Biochemist: The target is the response regulatory protein Rrp-1 from an unclassified Marinomonas.

Target sequence: MKNNQKVLIIDDDKNSLQILGNFLRDEFEISCAQTGIQGIRKAELYQPDLILLDLLMPYMSGLDTLSQLKKISATKHIPILILYSDTYRKEAYLAIEKGAYDCIRKPFDYLVIETRVKNALNPPAKFNIEESKITIP

Starting binder: SVSEILANMTEEERREMIRKLKRILKGQIELLMKQIKEGSPPEDIEKTIIIIITLIRQLIAVISQ

Computed backbone of the complex, before any changes:
Amino acid sequence: MKNNQKVLIIDDDKNSLQILGNFLRDEFEISCAQTGIQGIRKAELYQPDLILLDLLMPYMSGLDTLSQLKKISATKHIPILILYSDTYRKEAYLAIEKGAYDCIRKPFDYLVIETRVKNALNPPAKFNIEESKITIP
Amino acid sequence: SVSEILANMTEEERREMIRKLKRILKGQIELLMKQIKEGSPPEDIEKTIIIIITLIRQLIAVISQ
């Protein structure tokens, strides 16, 4: 049975959206966006419980998208998991400083994705917020 | 860690993970076959192959737990 938690995936790569959506759709309601601007609009309208946000996108970067989502009253409290490649490790660290909940390195380990998604949706009581922000691989 | 995730999985969680990984792997193999047939750029084909290899390694890790 699918629960009611909603996940928005923001990534310009259609295959990444298909893989992540396919992986998560059994448990979550999935919405997708291929640009930062579309992602922000969908976050406001859809009110997801979690956002997966790719750092590397044309025109509006993942860092810019994160910054905007954290400014908007309706979306600033939504936990955001950053997707990044090793080339952009420093930007992933900046995303944590800017309020991202956690980050996940590409290419994806799908075992890790499921755990990180569940943790962000139901944070463990023993973790503090600062400890979660330091989990850059 | 991946090792901790694997060690803490129930048998039902393991079966469901295997099912999900197989489903995604099948889709990526179908995408690869389409890419080759259509003459997609080598970069796109290589990216799909890397994803397939990663999925196979993860599937083996879950099965052999």

Structural biologist: All structures and outcomes here come from computation, and none from experiment.

Biochemist: What happens with K34->Q and T54->D in the binder?

Structural biologist: Predicted affinity falls. Position 34, on helix 2, makes no lasting contact either way. On helix 3, T54 grazes target P107 and F108, while D54 does not. Binder Q58 also loses its hydrogen bond to the F108 backbone, and binder R23 its packing on target N22, which may explain the drop. The starting design remains the parent.

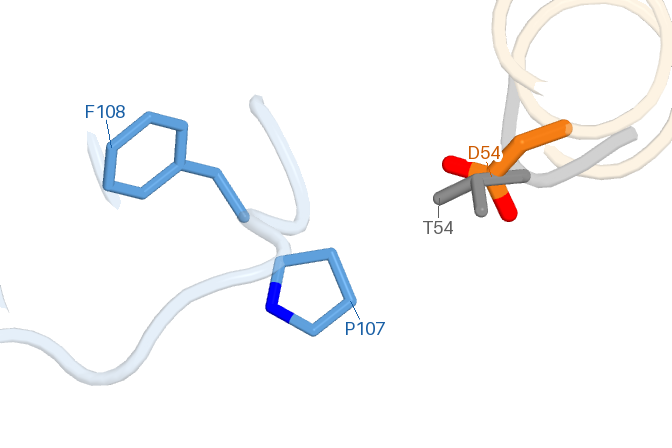
T54->D near target P107 and F108, with the old side chain gray, the new one orange and target residues blue. In every panel, a dashed line is a polar contact in that particular model; the text goes by what most predictions agree on, which may be fewer bonds.

Biochemist: And K20->F with Q58->M?

Structural biologist: Predicted affinity falls sharply, and no reliable bound arrangement emerges. In the parent, K20 on helix 2 lies against target F23 and forms salt bridges with E27 and E114. Q58 on helix 3 hydrogen-bonds to the target backbone at F108 and Y110. Neither nonpolar replacement could reproduce those polar links.

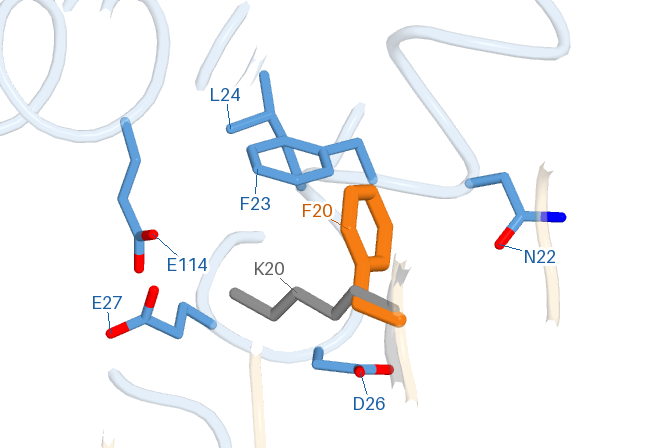
K20->F, overlaid on the parent's pose, near target F23, E27 and E114.

Biochemist: How about R23->H and L31->N, both on helix 2?

Structural biologist: That mutant underperforms in silico. R23 hydrogen-bonds to target N22 and forms a salt bridge with D26. Histidine, shorter and mostly uncharged, only brushes N22. Position 31 skims target N15 before and after, so the arginine seems the likelier loss.

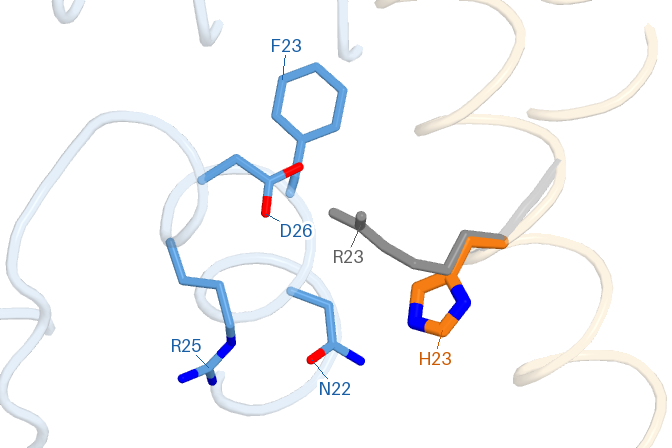
R23->H beside target N22, R25 and D26.

Biochemist: What do I24->E and I51->K do?

Structural biologist: They are predicted to diminish binding greatly, and the model cannot place the binder with confidence. I24 on helix 2 rests on target I19, N22 and F23, and I51 on helix 3 also covers I19. Burying charges against this largely hydrophobic patch is probably costly.

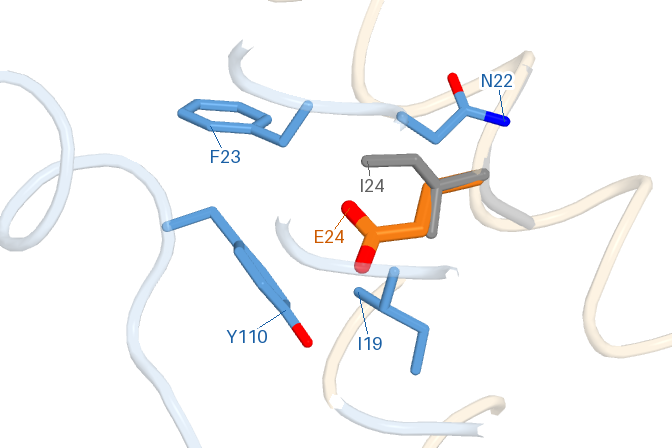
I24->E, overlaid on the parent's pose, near target I19, N22, F23 and Y110.

Biochemist: Next, L6->W with R23->K?

Structural biologist: Predicted affinity falls. On helix 1, tryptophan sits against target L111 as leucine does. K23 keeps the positive charge but holds no steady contact, suggesting that arginine's reach and branched hydrogen-bonding tip matter. Binder I24 also slips off target N22, and V62 off L111.

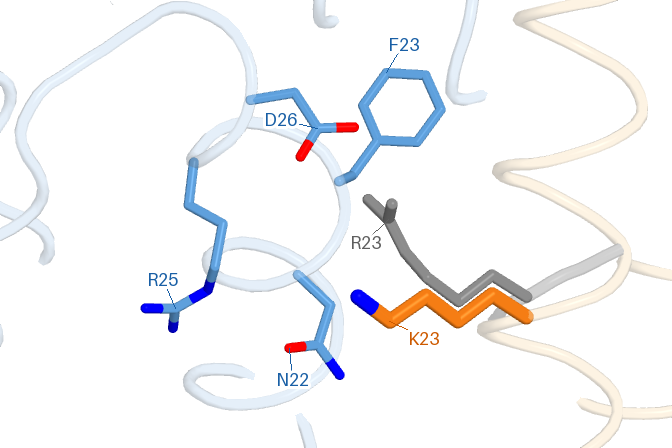
R23->K beside target N22, R25 and D26.

Biochemist: What about K26->R and L55->I?

Structural biologist: This pair is predicted to boost binding, and the mutant becomes the parent. Position 26, on helix 2, stays clear of the target. On helix 3, I55 touches target Y110 more lightly than L55 does, while binder I24 now reaches that ring. Binder R23 shifts its packing from target N22 to R25, keeping its hydrogen bond to the N22 backbone but losing the other to that residue. A subtle repacking may help, though neither swap can be credited alone.

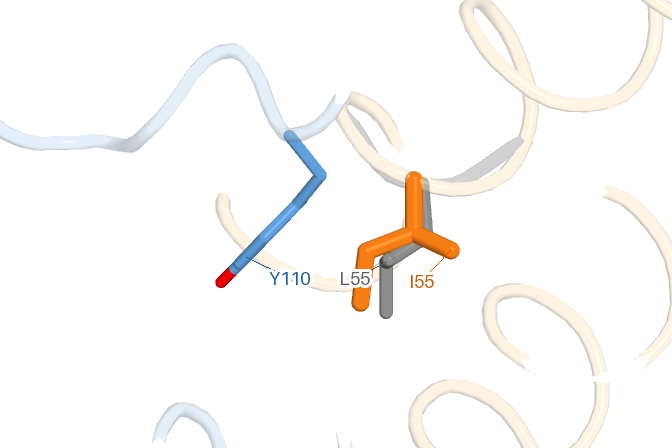
L55->I next to target Y110.

Biochemist: How does M9->L with R23->F fare?

Structural biologist: It underperforms the new parent in silico. Loop residue M9 grazes target L111, whereas leucine makes no lasting contact. F23 of the binder leans on target N22 but cannot supply the backbone hydrogen bond or the salt bridge to D26. Binder K20 loses its link to target E27 too, so weaker charge pairing is a plausible cause.

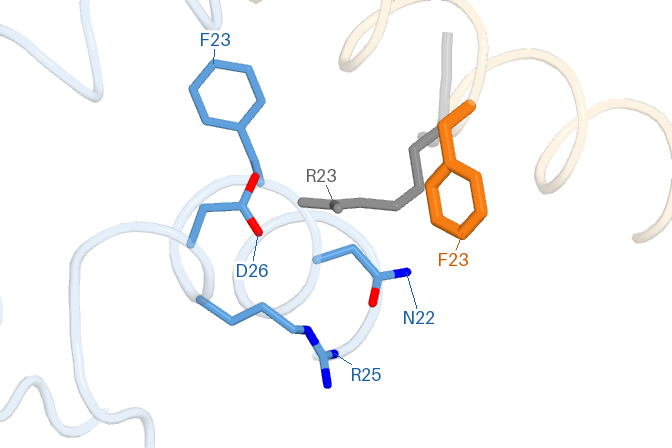
R23->F beside target N22, R25 and D26.

Biochemist: And M9->G with L31->F?

Structural biologist: Predicted affinity falls steeply. Glycine gives up the light touch on target L111. Where L31 meets target N15, the larger ring also reaches Q18 and I19. But the binder shifts: its I5 and L6 leave L111, its M17 leaves target F23, and its K20 nears the like-charged target K118. The added contacts apparently fail to compensate.

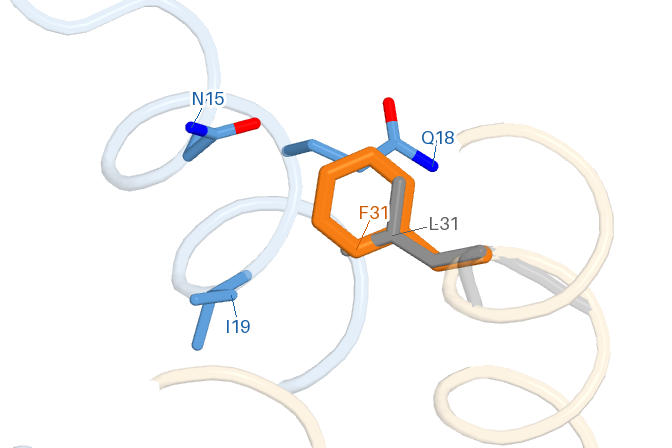
L31->F near target N15, Q18 and I19, with the old binder overlaid on the new pose.

Biochemist: What comes of I5->E and L21->F?

Structural biologist: The mutant underperforms badly in silico. On helix 1, E5 trades isoleucine's packing on target L111 for a hydrogen bond and contact with T115. On helix 2, F21 keeps leucine's contact with target Y110 and adds L111, but binder I24 loses N22 and Y110. The ring may crowd its neighbour, and glutamate is a poor cover for a hydrophobic spot.

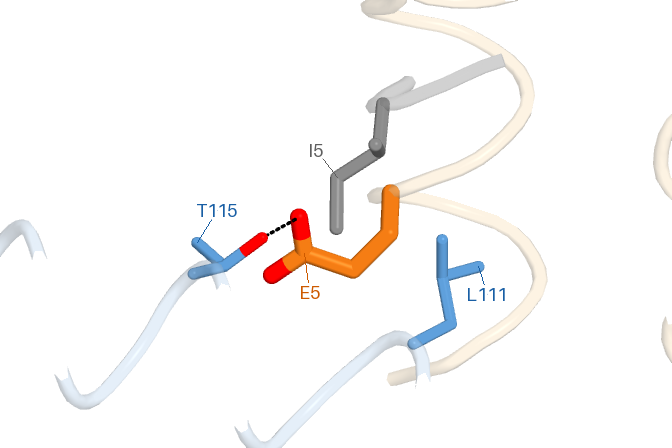
I5->E near target L111 and T115.

Biochemist: Suppose we take K20->Y and R23->D?

Structural biologist: Predicted affinity falls a long way, with no dependable pose. The swaps remove the positive charges that pair with target D26, E27 and E114, and the aspartate would probably repel D26.

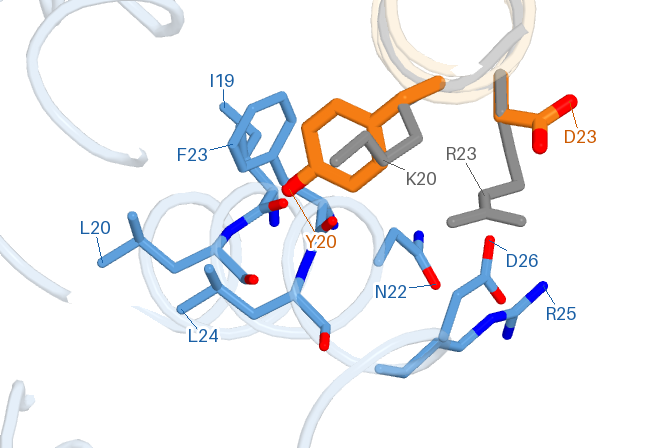
K20->Y and R23->D, overlaid on the parent's pose, near target N22, F23, R25 and D26.

Biochemist: And M17->F with K20->V?

Structural biologist: These are predicted to diminish binding severely, leaving the binder's placement uncertain. Flexible M17 on helix 2 spans target F23 and L111, where a rigid ring may fit less well. Valine has neither the length nor the charge to engage target E27 and E114 as K20 does.

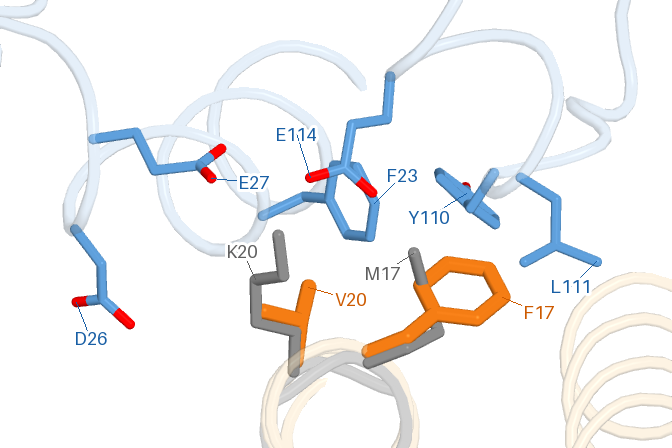
K20->V and M17->F, overlaid on the parent's pose, near target F23, E27, L111 and E114.

Biochemist: What of E4->Y and I60->T?

Structural biologist: The mutant outperforms in silico and takes over as parent. Neither position 4 on helix 1 nor position 60 on helix 3 steadily touches the target, before or after, so the contacts don't explain the gain.

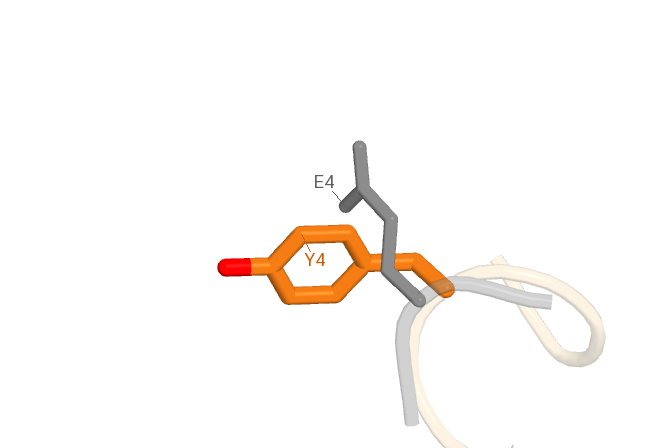
E4->Y, with no target residue close enough to draw.

Biochemist: How does K20->Y do alongside Q58->H?

Structural biologist: Predicted affinity falls drastically, and no convincing complex forms. Tyrosine cannot make lysine's salt bridges, and histidine may not match glutamine's hydrogen bonds to the target backbone. Every mutant so far that replaces K20 loses a reliable pose, which points to the lysine, though each carries a second swap.

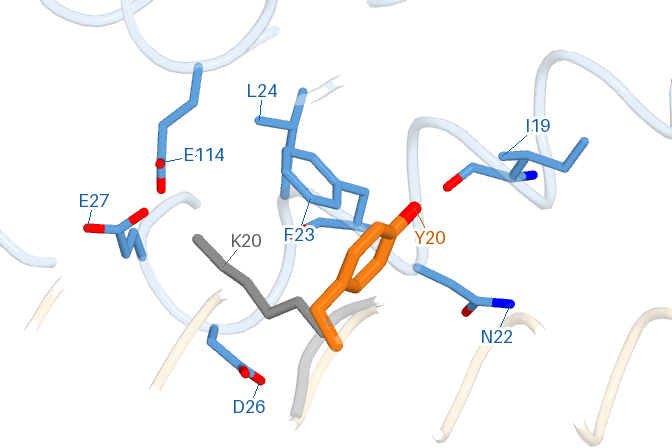
K20->Y, overlaid on the parent's pose, near target F23, E27 and E114.

Biochemist: And V2->T with K37->R?

Structural biologist: Predicted affinity is essentially unchanged, so the parent stays. On helix 1, V2 lies against target D109, and the similarly sized threonine hydrogen-bonds to it instead, seemingly an even exchange. Position 37, on helix 2, has no lasting contact in either form.

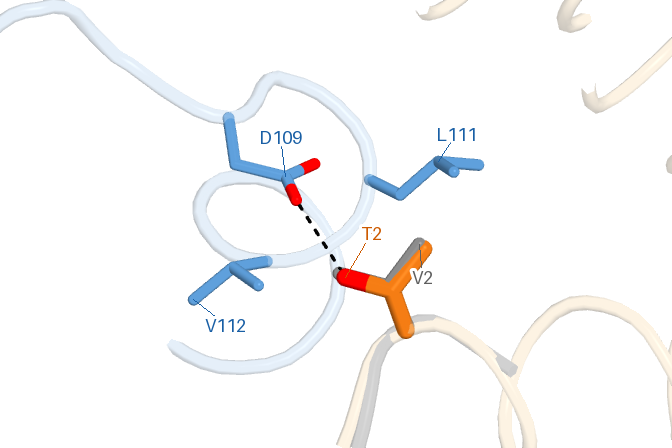
V2->T near target D109, L111 and V112.

Biochemist: What does R23->N with I51->F give?

Structural biologist: A large fall in predicted affinity, without a trustworthy pose. Asparagine is short and neutral, so it cannot replace arginine's salt bridge to target D26. Phenylalanine remains hydrophobic but may be too bulky where I51 meets target I19.

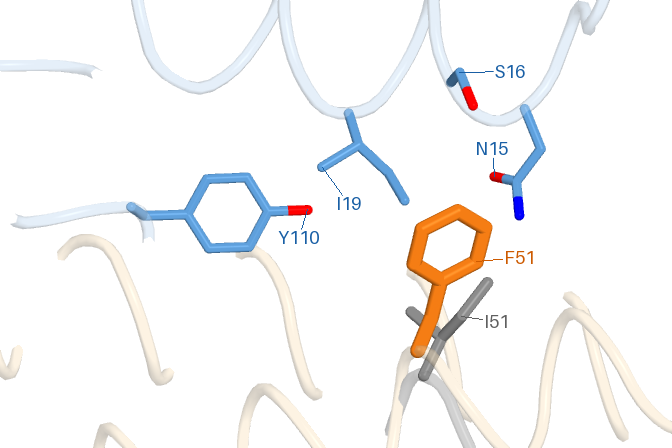
I51->F near target N15, S16, I19 and Y110.

Biochemist: Then L21->Q and R23->Q?

Structural biologist: This mutant also underperforms heavily in silico, and its docking is unresolved. A polar amide replaces the leucine against target Y110, and another replaces the charge facing target D26. Either loss could be responsible.

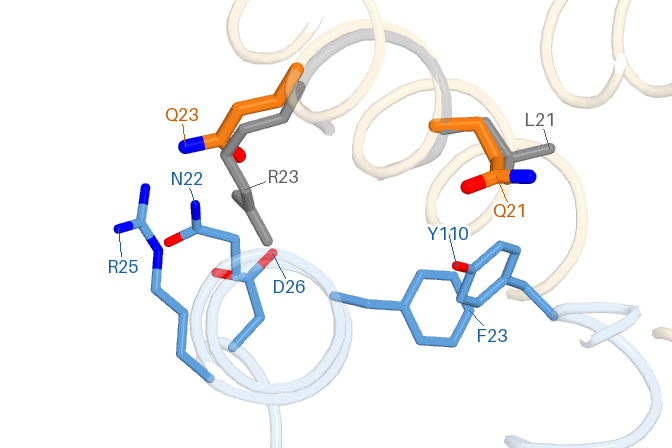
R23->Q and L21->Q, overlaid on the parent's pose, near target N22, D26 and Y110.

Biochemist: How about I5->Y and L21->M?

Structural biologist: They are predicted to diminish binding greatly. Y5 leaves target L111 and just brushes T115, while M21 only skims Y110, which leucine packs against. Binder V2 gains contact with L111, but V62 loses it. Shape seems to matter here as well as hydrophobicity.

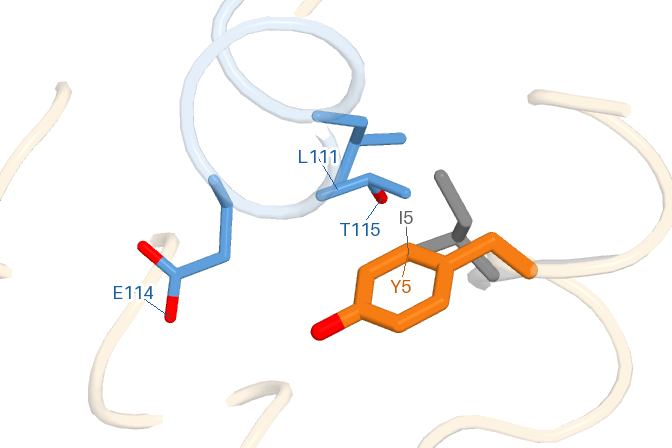
I5->Y near target L111, E114 and T115.

Biochemist: What happens with K34->Q and T54->D on the current parent?

Structural biologist: Here predicted affinity rises, and both swaps are kept. Q34 stays off the target, and D54 grazes target F108 as threonine does. The gains lie nearby: binder R57 forms a salt bridge with target D109, and Q58 adds a hydrogen bond to D109 and packing on Y110. D54 might help orient R57, one helical turn away. Since the same pair underperforms on the starting design, its effect appears to depend on the intervening swaps.

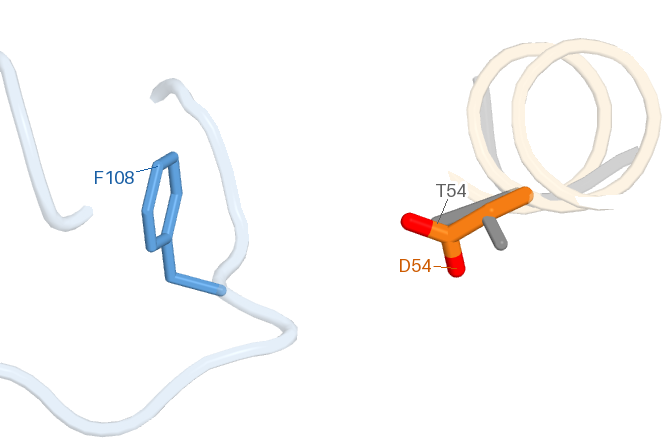
T54->D beside target F108.

Biochemist: Which design comes out best overall?

Structural biologist: That mutant, which carries E4->Y, K26->R, K34->Q, T54->D, L55->I and I60->T. It far outperforms the starting design in silico, and its interface is predicted with confidence.

Final binder: SVSYILANMTEEERREMIRKLKRILRGQIELLMQQIKEGSPPEDIEKTIIIIIDIIRQLTAVISQ

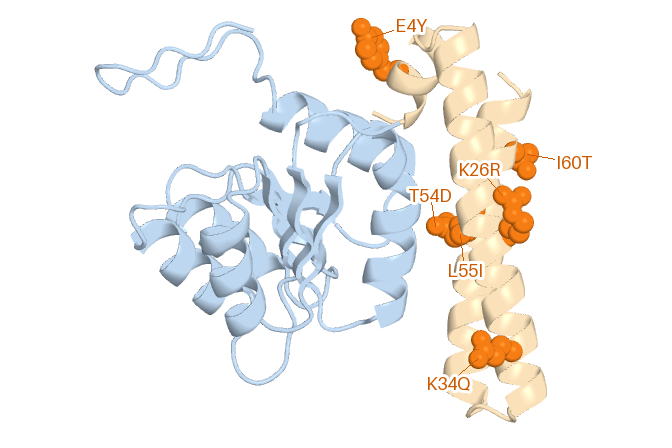
The final complex, with the target pale blue, the binder pale orange and side chains that differ from the start as orange spheres.

Biochemist: So what does this target want from a binder?

Structural biologist: The predictions favor a fitted hydrophobic face bordered by specific polar links. Binder I24 and I51 cover target I19, M17 spans F23 and L111, L21 and I24 meet Y110, and I5 and L6 rest on L111. Among the polar links, lysine at 20 pairs with target E27 and E114, and arginines at 19 and 23 with D26. Binder Q28 hydrogen-bonds to target N15, while R57 and Q58 hold the loop around D109.

They disfavor replacing K20 or R23, even with lysine at 23, and putting charges, polar groups or larger rings at the core hydrophobic positions. Swaps always come in pairs here, so those individual assignments are inferences. The predicted gains come from changes at the edge of the interface or away from it, with the central side chains left in place.